Q: How does this nanobody sit on its target, an IPT/TIG domain-containing protein from Rubrobacteraceae?

Target: MSRRRRRRGPGSAKGRNRGGPRRRILITSASPTGEVKGPGTTIQAFVEAMDGSYLSRHDIDVYLDGQDMRFSYGRSSGRLTCSTGSLSSGTHTVEVEAYTEDDNGNSKTGRKRWTFMIKK

Starting nanobody: ELQLVESGGGLVQAGGSLTVSCAASGDISIFKRMGWSRQAPGKERELVAEIYRNGDIYYADTVKGRFTISRDNAKNTLYLQMNSLKPEDTAMYYCAAREKGRGGFSITHWGQGTQVTVSG

This is the structural model for those sequences.
């Protein structure tokens, strides 16, 4: 079982001469994305700065159907988890947002929205 | 600009109680979440407790059952009641408030901290 942060290796960024991608925060492996047998689920994703710097939960928000949600975040792993509790049947929308700044005050951002369906 | 000022720190014997307060210079009812983090010398800052606008509360496992977070929106003040204090609770305690910033991403405001020292 990996206990280490999963990041792109240093070499994957070296060949780029453009500044844009290094200011991104990637939100990957978002789940669930399909039907879920209720009553609730655990929302998961990896949230990682493309420049290899660490984030903290103070840089991240999770929304479920527009509502701010309590979540856990592993700084080293980049793993976000959010237990939903019981949900109504039907489609639910998750949004994860992240914002921080580097040492020079440049912003780093990321946002991902996806849906899943609860069937009871 | 929002300012957060912590107070109420001090020296207390193990097993004792202490309340720290965080006075905000503005309306705290608009924050998505507010909370307390702590940092002991040589350690990373860790989340202690957090309260969301809808009233949901999070506690770190190390303080659950001993600490109580609350807020008074009329006084624009956040509180942390700390009971059954242990020497390992010794740290600088910081107030934080998170709001949606200009441009659509959220930002966290930090106070300057108040020192809590638990002896014995």
């Amino acid at each position: 079982m990996s206990r280490r942060r999963r990041r792109r290796g240093p070499g994957s960024a070296k060949g780029r001469n453009r500044g844009g991608p290094r200011r991104r925060i990637l939100i990957t492996s978002a789940s669930p994305t399909g039907e879920v047998k209720g009553p609730g689920t655990t929302i998961q994703a990896f949230v990682e700065a493309m420049d290899g710097s660490y984030l903290s939960r103070h840089d991240i928000d999770v929304y479920l159907d527009g509502q701010d949600m309590r979540f856990s975040y592993g700084r080293s792993s980049g793993r976000l988890t959010c237990s939903t509790g019981s949900l109504s049947s039907g489609t639910h929308t998750v949004e994860v947002e992240a914002y921080t700044e580097d040492d020079n005050g440049n912003s780093k951002t990321g946002r991902k929205r996806w849906t899943f369906m609860i069937k009871k | 600009e929002l300012q957060l000022v912590e107070s109420g720190g001090g020296l207390v014997q193990a097993g004792g109680s202490l309340t720290v307060s965080c006075a905000a210079s503005g309306d705290i009812s608009i924050f998505k979440r507010m909370g307390w983090s702590r940092q002991a010398p040589g350690k990373e800052r860790e989340l202690v407790a957090e309260i969301y606008r809808n009233g949901d509360i999070y506690y770190a496992d190390t303080v659950k059952g001993r600490f109580t977070i609350s807020r008074d929106n009329a006084k624009n003040t956040l509180y942390l009641q700390m009971n059954s204090l242990k020497p390992e609770d010794t740290a600088m305690y910081y107030c934080a408030a998170r709001e949606k910033g200009r441009g659509g991403f959220s930002i966290t405001h930090w106070g300057q901290g108040t020192q809590v020292t638990v002896s014995g």

A: Every structure and outcome here is computed, with no binding measurements involved. Numbering is sequential along each chain, and residues are the nanobody's unless marked as the target's.

In CDR3, Phe105 lies across target strand residues Glu97, Ala98, Tyr99, Thr109 and Arg111. Lys32 and Arg33 in CDR1 and Arg98 in CDR3 form salt bridges with target Asp61. In CDR2, Glu50 pairs with target Arg57, and Tyr52 rests on the target's Asp68–Arg70 loop. Framework residues meet the target's helical Arg57 and His58.

Q: With that design as the reference, is Lys32Thr + Gly103Asp + Phe105Leu beneficial?

A: No, it is predicted to be detrimental. It removes Lys32's charge and Phe105's ring, but no reliable pose emerges to show which matters.

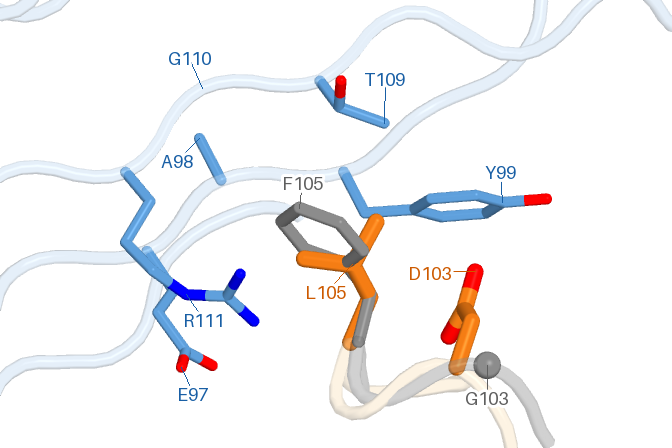
Phe105Leu + Gly103Asp overlaid on the reference pose near target Tyr99 and Arg111, with old side chains gray, new ones orange and target residues blue. Dashes in these pictures mark polar contacts in a single prediction; only those that persist from model to model count as bonds in the text.

Q: Would Ile57Leu + Gly103Asp + Phe105Leu bind weaker or stronger?

A: Weaker, by prediction. Ile57 in CDR2 only grazes target Arg70, and keeping Lys32 does not restore a dependable pose.

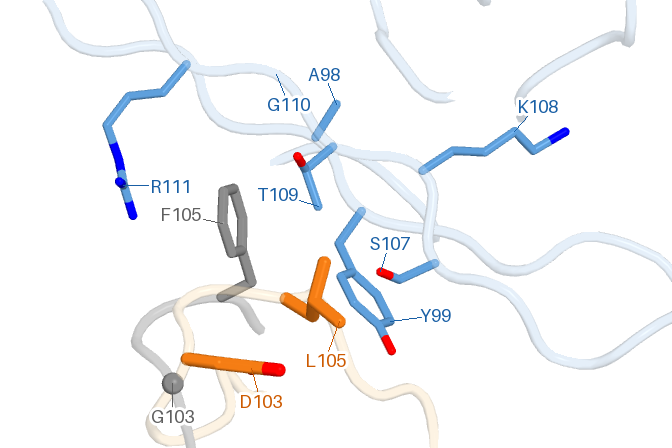
Phe105Leu + Gly103Asp overlaid on the reference pose near target Tyr99 and Thr109.

Q: How would you categorise Gly103Asp + Phe105Leu alone?

A: As affinity-reducing in the predictions, again with uncertain placement. Gly103 has no lasting contact to lose, so suspicion falls on the missing ring, though this step cannot separate the two.

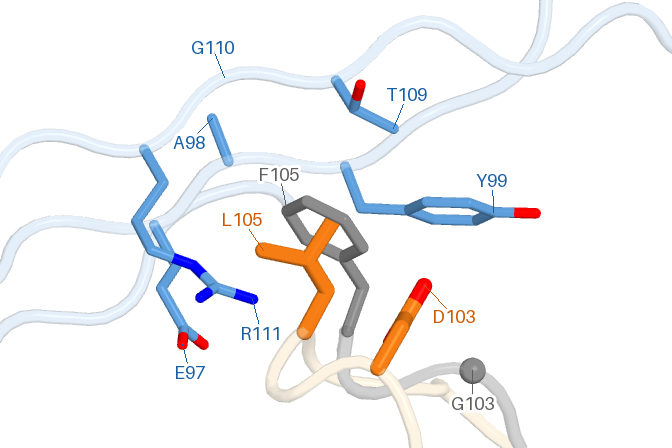
Phe105Leu + Gly103Asp beside target Glu97, Tyr99 and Arg111.

Q: Would ordering Arg98Lys + Gly101Arg give me a better binder?

A: Yes, a better one is predicted, and it becomes the reference. Lys98 keeps the salt bridge to target Asp61 and hydrogen-bonds to the target backbone at His58 and Ile60 instead of His58 and Asp59. Position 101 stays unengaged. Lys100 gains a salt bridge to target Glu97, while Ser106 and Ile107 lose contacts. Neither mutation can claim sole credit.

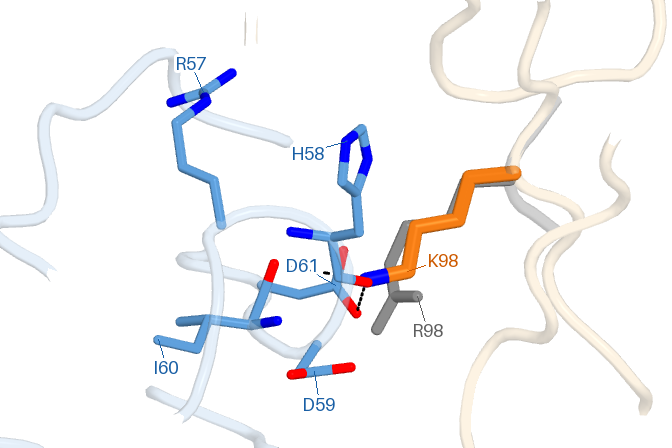
Arg98Lys beside target His58, Ile60 and Asp61.

Q: Can Lys32Asn + Tyr52Glu be regarded as beneficial?

A: No, it is predicted to be strongly detrimental, with no trustworthy pose. Lys32 pairs with target Asp61 and Asp68, and Tyr52 leans on the latter. Removing a positive charge and adding a negative one plausibly suits this acidic patch poorly.

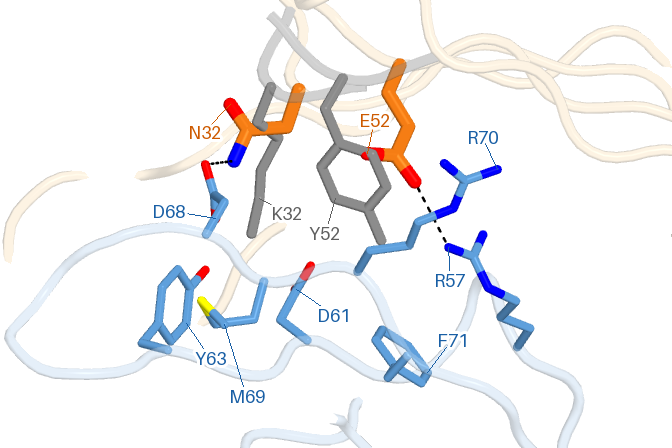
Tyr52Glu + Lys32Asn near target Arg57, Asp61 and Asp68.

Q: Would Tyr52His + Ser106Asn bind weaker or stronger than the reference?

A: Weaker is the expectation. His52 hydrogen-bonds to target Asp68 but gives up tyrosine's contacts with target Arg57, Met69 and Arg70, and Lys100 loses its salt bridge. New hydrogen bonds from Asn106 to target Asp61 and Tyr63 apparently cannot compensate.

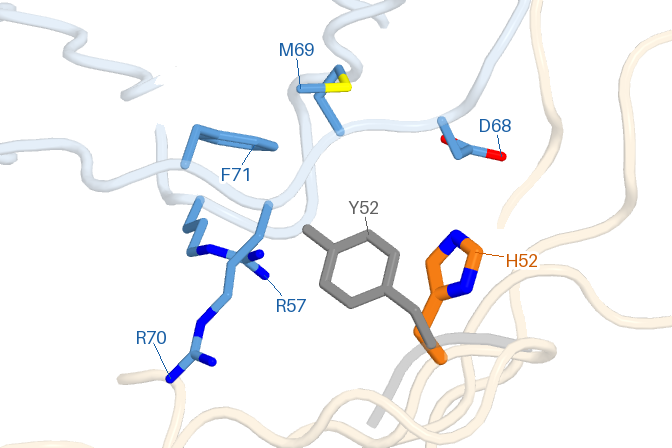
Tyr52His near target Arg57, Asp68 and Arg70.

Q: Which category fits Gly103Asp + Gly104Ser + Phe105Leu?

A: Sharply affinity-reducing, as modelled. Neither glycine holds the target steadily, so the cost may lie in lost loop flexibility or the lost ring. The pose is too uncertain to tell.

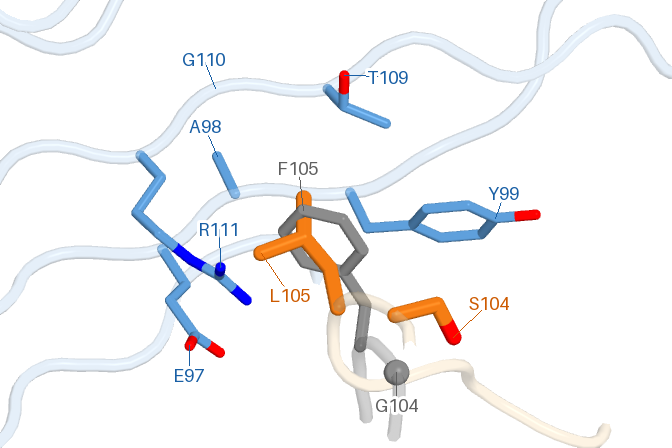
Phe105Leu + Gly104Ser near target Tyr99 and Arg111.

Q: Would Arg33Asn + Glu50Asn + Phe105Gln give me a better binder?

A: No, a far worse one is expected, with no settled placement. Neutral amides replace the salt-bridge partners of target Asp61 and Arg57 as well as the aromatic ring, probably loosening several anchors together.

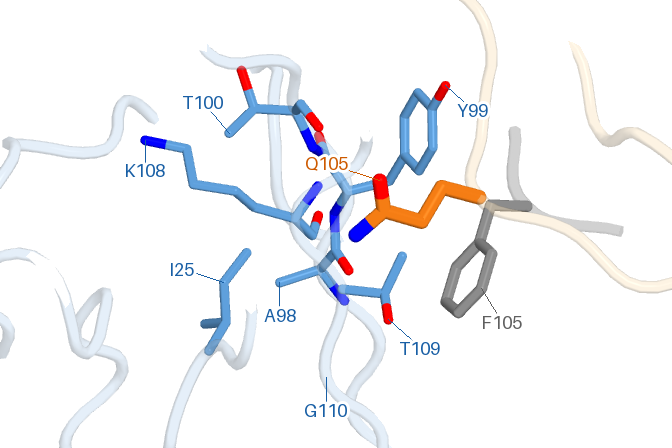
Phe105Gln overlaid on the reference pose near target Tyr99 and Thr109.

Q: Is Ile57Ser + Lys98His + Lys100Trp beneficial for engagement?

A: No, it is computed to be very detrimental. The new contacts are unclear, but the lysines pair with target Asp61 and Glu97, and neither mostly uncharged histidine nor tryptophan is likely to replace that attraction.

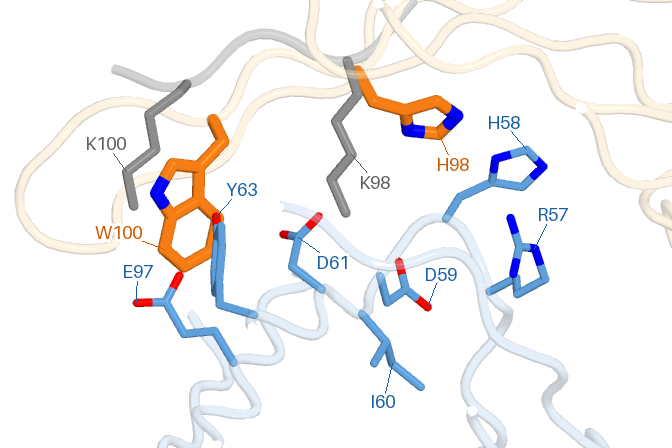
Lys98His + Lys100Trp overlaid on the reference pose near target Asp61 and Glu97.

Q: Would Gly104Ser + Thr108Ile bind weaker or stronger?

A: Probably neither; the prediction is roughly equal, so the reference stays. Ile108 in CDR3 sits more fully against target His58 than threonine does, and Ser104 brushes target Arg111. Contacts lost by Glu44 and Tyr52 may offset this.

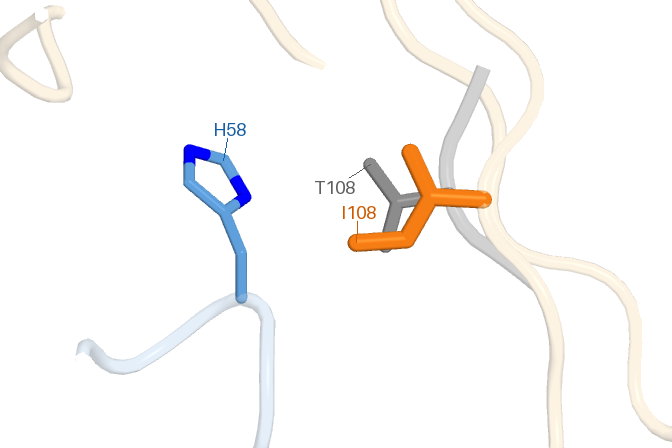
Thr108Ile beside target His58.

Q: How would you categorise Lys32Thr + Thr108Ile?

A: As affinity-enhancing by prediction, making it the new reference. Thr32 gives up lysine's salt bridges and its hydrogen bond to target Tyr63, simply resting against target Asp68. Arg53 now pairs with that aspartate, Ser106 bonds to that tyrosine, and Ile108 covers target His58. The smaller residue may let others take over, though neither mutation appears alone.

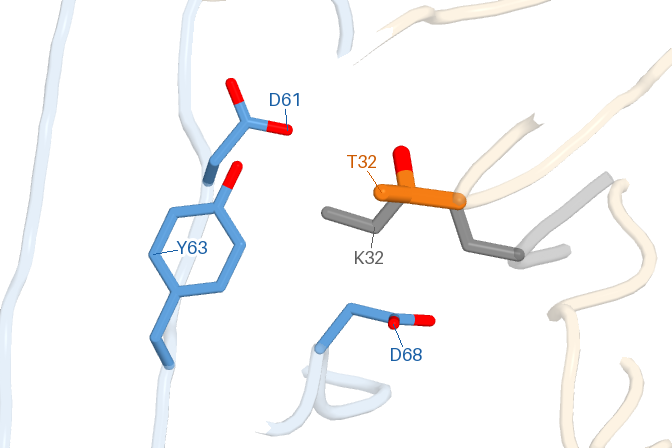
Lys32Thr near target Asp61, Tyr63 and Asp68.

Q: Would ordering Gly103Asp + Phe105Leu on this reference give me a better binder?

A: No, a much worse one is predicted. Position 103 remains unengaged, while Leu105 retains only target Tyr99 from the ring's broad footprint. Leucine seems too small to span these strands.

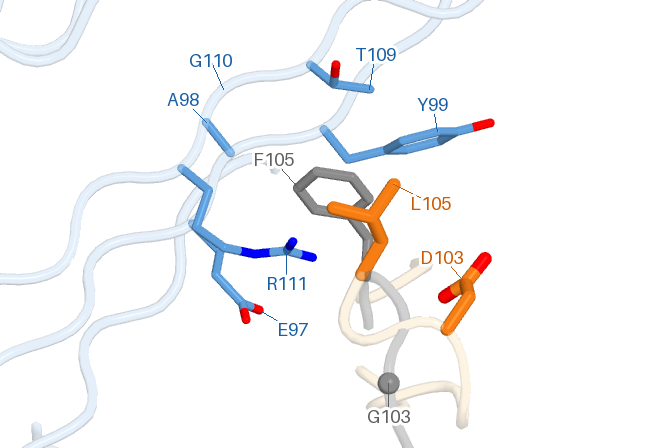
Phe105Leu + Gly103Asp beside target Tyr99, Thr109 and Arg111.

Q: Can Ile57Leu + Phe105Leu be considered beneficial?

A: No, it is modelled as highly detrimental. Leu57 gains a backbone hydrogen bond to target Arg70, but Leu105 misses target Ala98, Gly110 and Arg111, and Ser37 loses its bond to target His58.

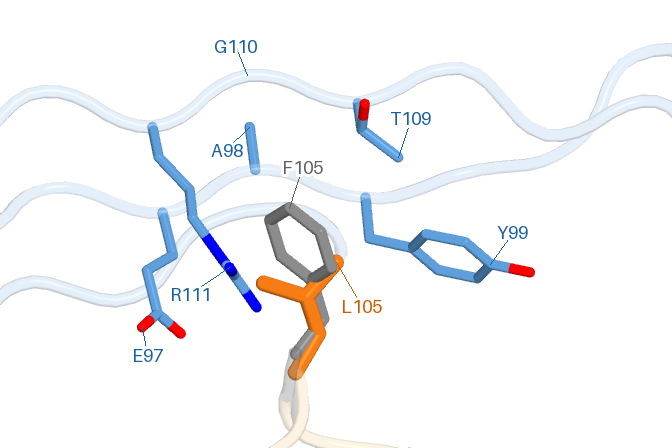
Phe105Leu beside target Glu97, Tyr99 and Thr109.

Q: Is Ile57Leu + Gly103Asp weaker or stronger?

A: About equal in the predictions, so it is not carried forward. Position 57 still skims target Arg70, and position 103 stays free. Tolerance of this pair points to Phe105Leu as the damaging mutation in the previous two steps.

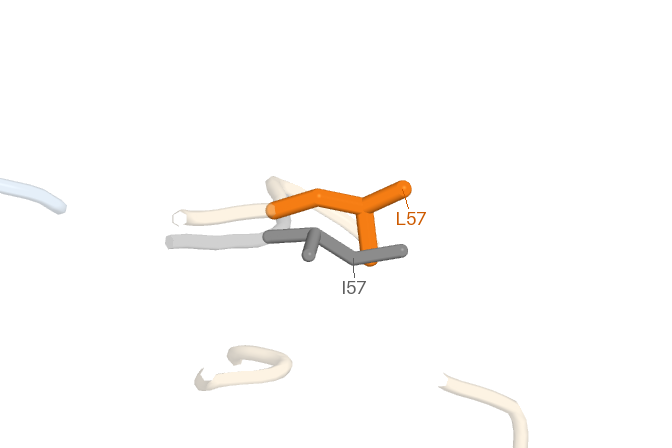
Ile57Leu, with no target residue near enough to draw.

Q: Where does Thr32Asn + Ile107Thr fall?

A: It is predicted to be affinity-reducing. Asn32 stays against target Asp68 and adds a hydrogen bond to target Tyr63, while position 107 has no stable contact either way. The contacts do not explain the decline.

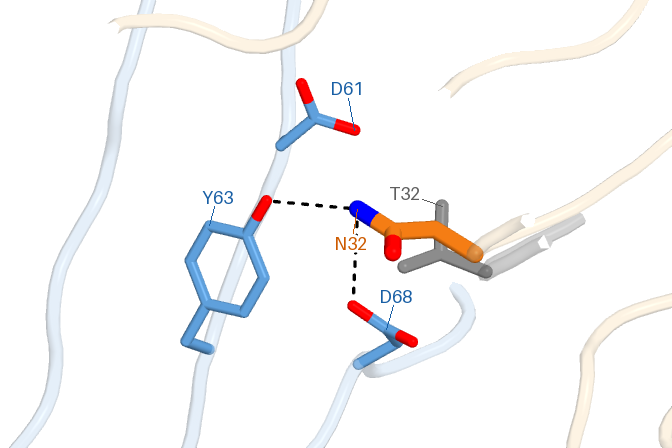
Thr32Asn near target Tyr63 and Asp68.

Q: Would Phe105Tyr + Ser106Arg give me a better binder?

A: No, the prediction is far worse, without a credible pose. Ser106 hydrogen-bonds to target Asp61 and Tyr63, where arginine may be too bulky, and an added hydroxyl may disturb the ring's fit. Either could be responsible.

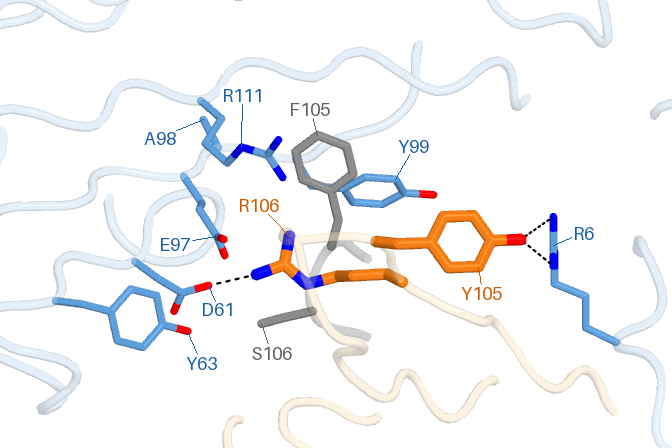
Phe105Tyr + Ser106Arg near target Asp61, Tyr63 and Tyr99.

Q: Is Ile57Leu + Arg102Gly + Gly103Asp beneficial?

A: Yes, it is predicted to be beneficial and becomes the reference. Leu57 and Asp103 gain hydrogen bonds through their backbones to target Arg70 and Arg111, respectively. Those two mutations together are neutral, so Arg102Gly makes the difference in this setting, although neither residue at 102 holds the target. Greater flexibility or less positive charge may help CDR3 approach target Arg111.

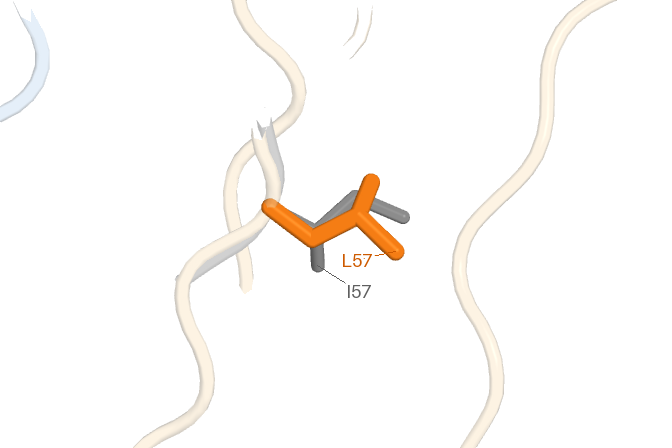
Ile57Leu, with no target residue within drawing range.

Q: Would Arg53Lys + Lys100Met bind weaker or stronger?

A: Much weaker, as computed. Lys53 does not keep arginine's salt bridge to target Asp68, perhaps for lack of reach. Met100 still touches target Tyr63 but cannot pair with target Glu97. Relieving repulsion from target Arg111 apparently does not make up for this.

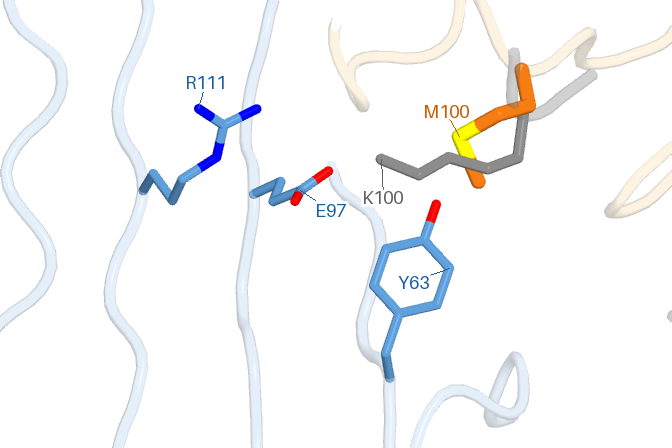
Lys100Met near target Tyr63, Glu97 and Arg111.

Q: Which design is best overall?

A: The one carrying Lys32Thr + Ile57Leu + Arg98Lys + Gly101Arg + Arg102Gly + Gly103Asp + Thr108Ile. It is predicted to be far better than the start, with moderate confidence in its interface.

Final nanobody: ELQLVESGGGLVQAGGSLTVSCAASGDISIFTRMGWSRQAPGKERELVAEIYRNGDLYYADTVKGRFTISRDNAKNTLYLQMNSLKPEDTAMYYCAAKEKRGDGFSIIHWGQGTQVTVSG

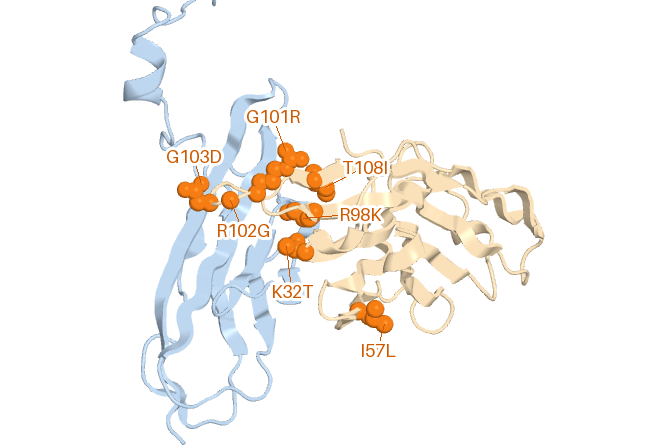
The whole final complex, with the target pale blue, the binder pale orange and mutated side chains as orange spheres.

Q: What does this target want from a binder?

A: The predictions favor phenylalanine at 105, spread over the strands around target Tyr99. They favor positive side chains facing the target's acids: Arg33 and Lys98 at target Asp61, Arg53 at target Asp68, and Lys100 at target Glu97. Glu50 and Tyr52 hold target Arg57, while hydrophobic Ile108 and Trp110 lie against target His58. Small residues fit at 32 and 106, as does glycine at 102 alongside Leu57 and Asp103.

They disfavor leucine at 105 most clearly. Replacing Tyr52 or neutralising the salt-bridging residues of the final design also looks costly, though that evidence comes only from combined mutations.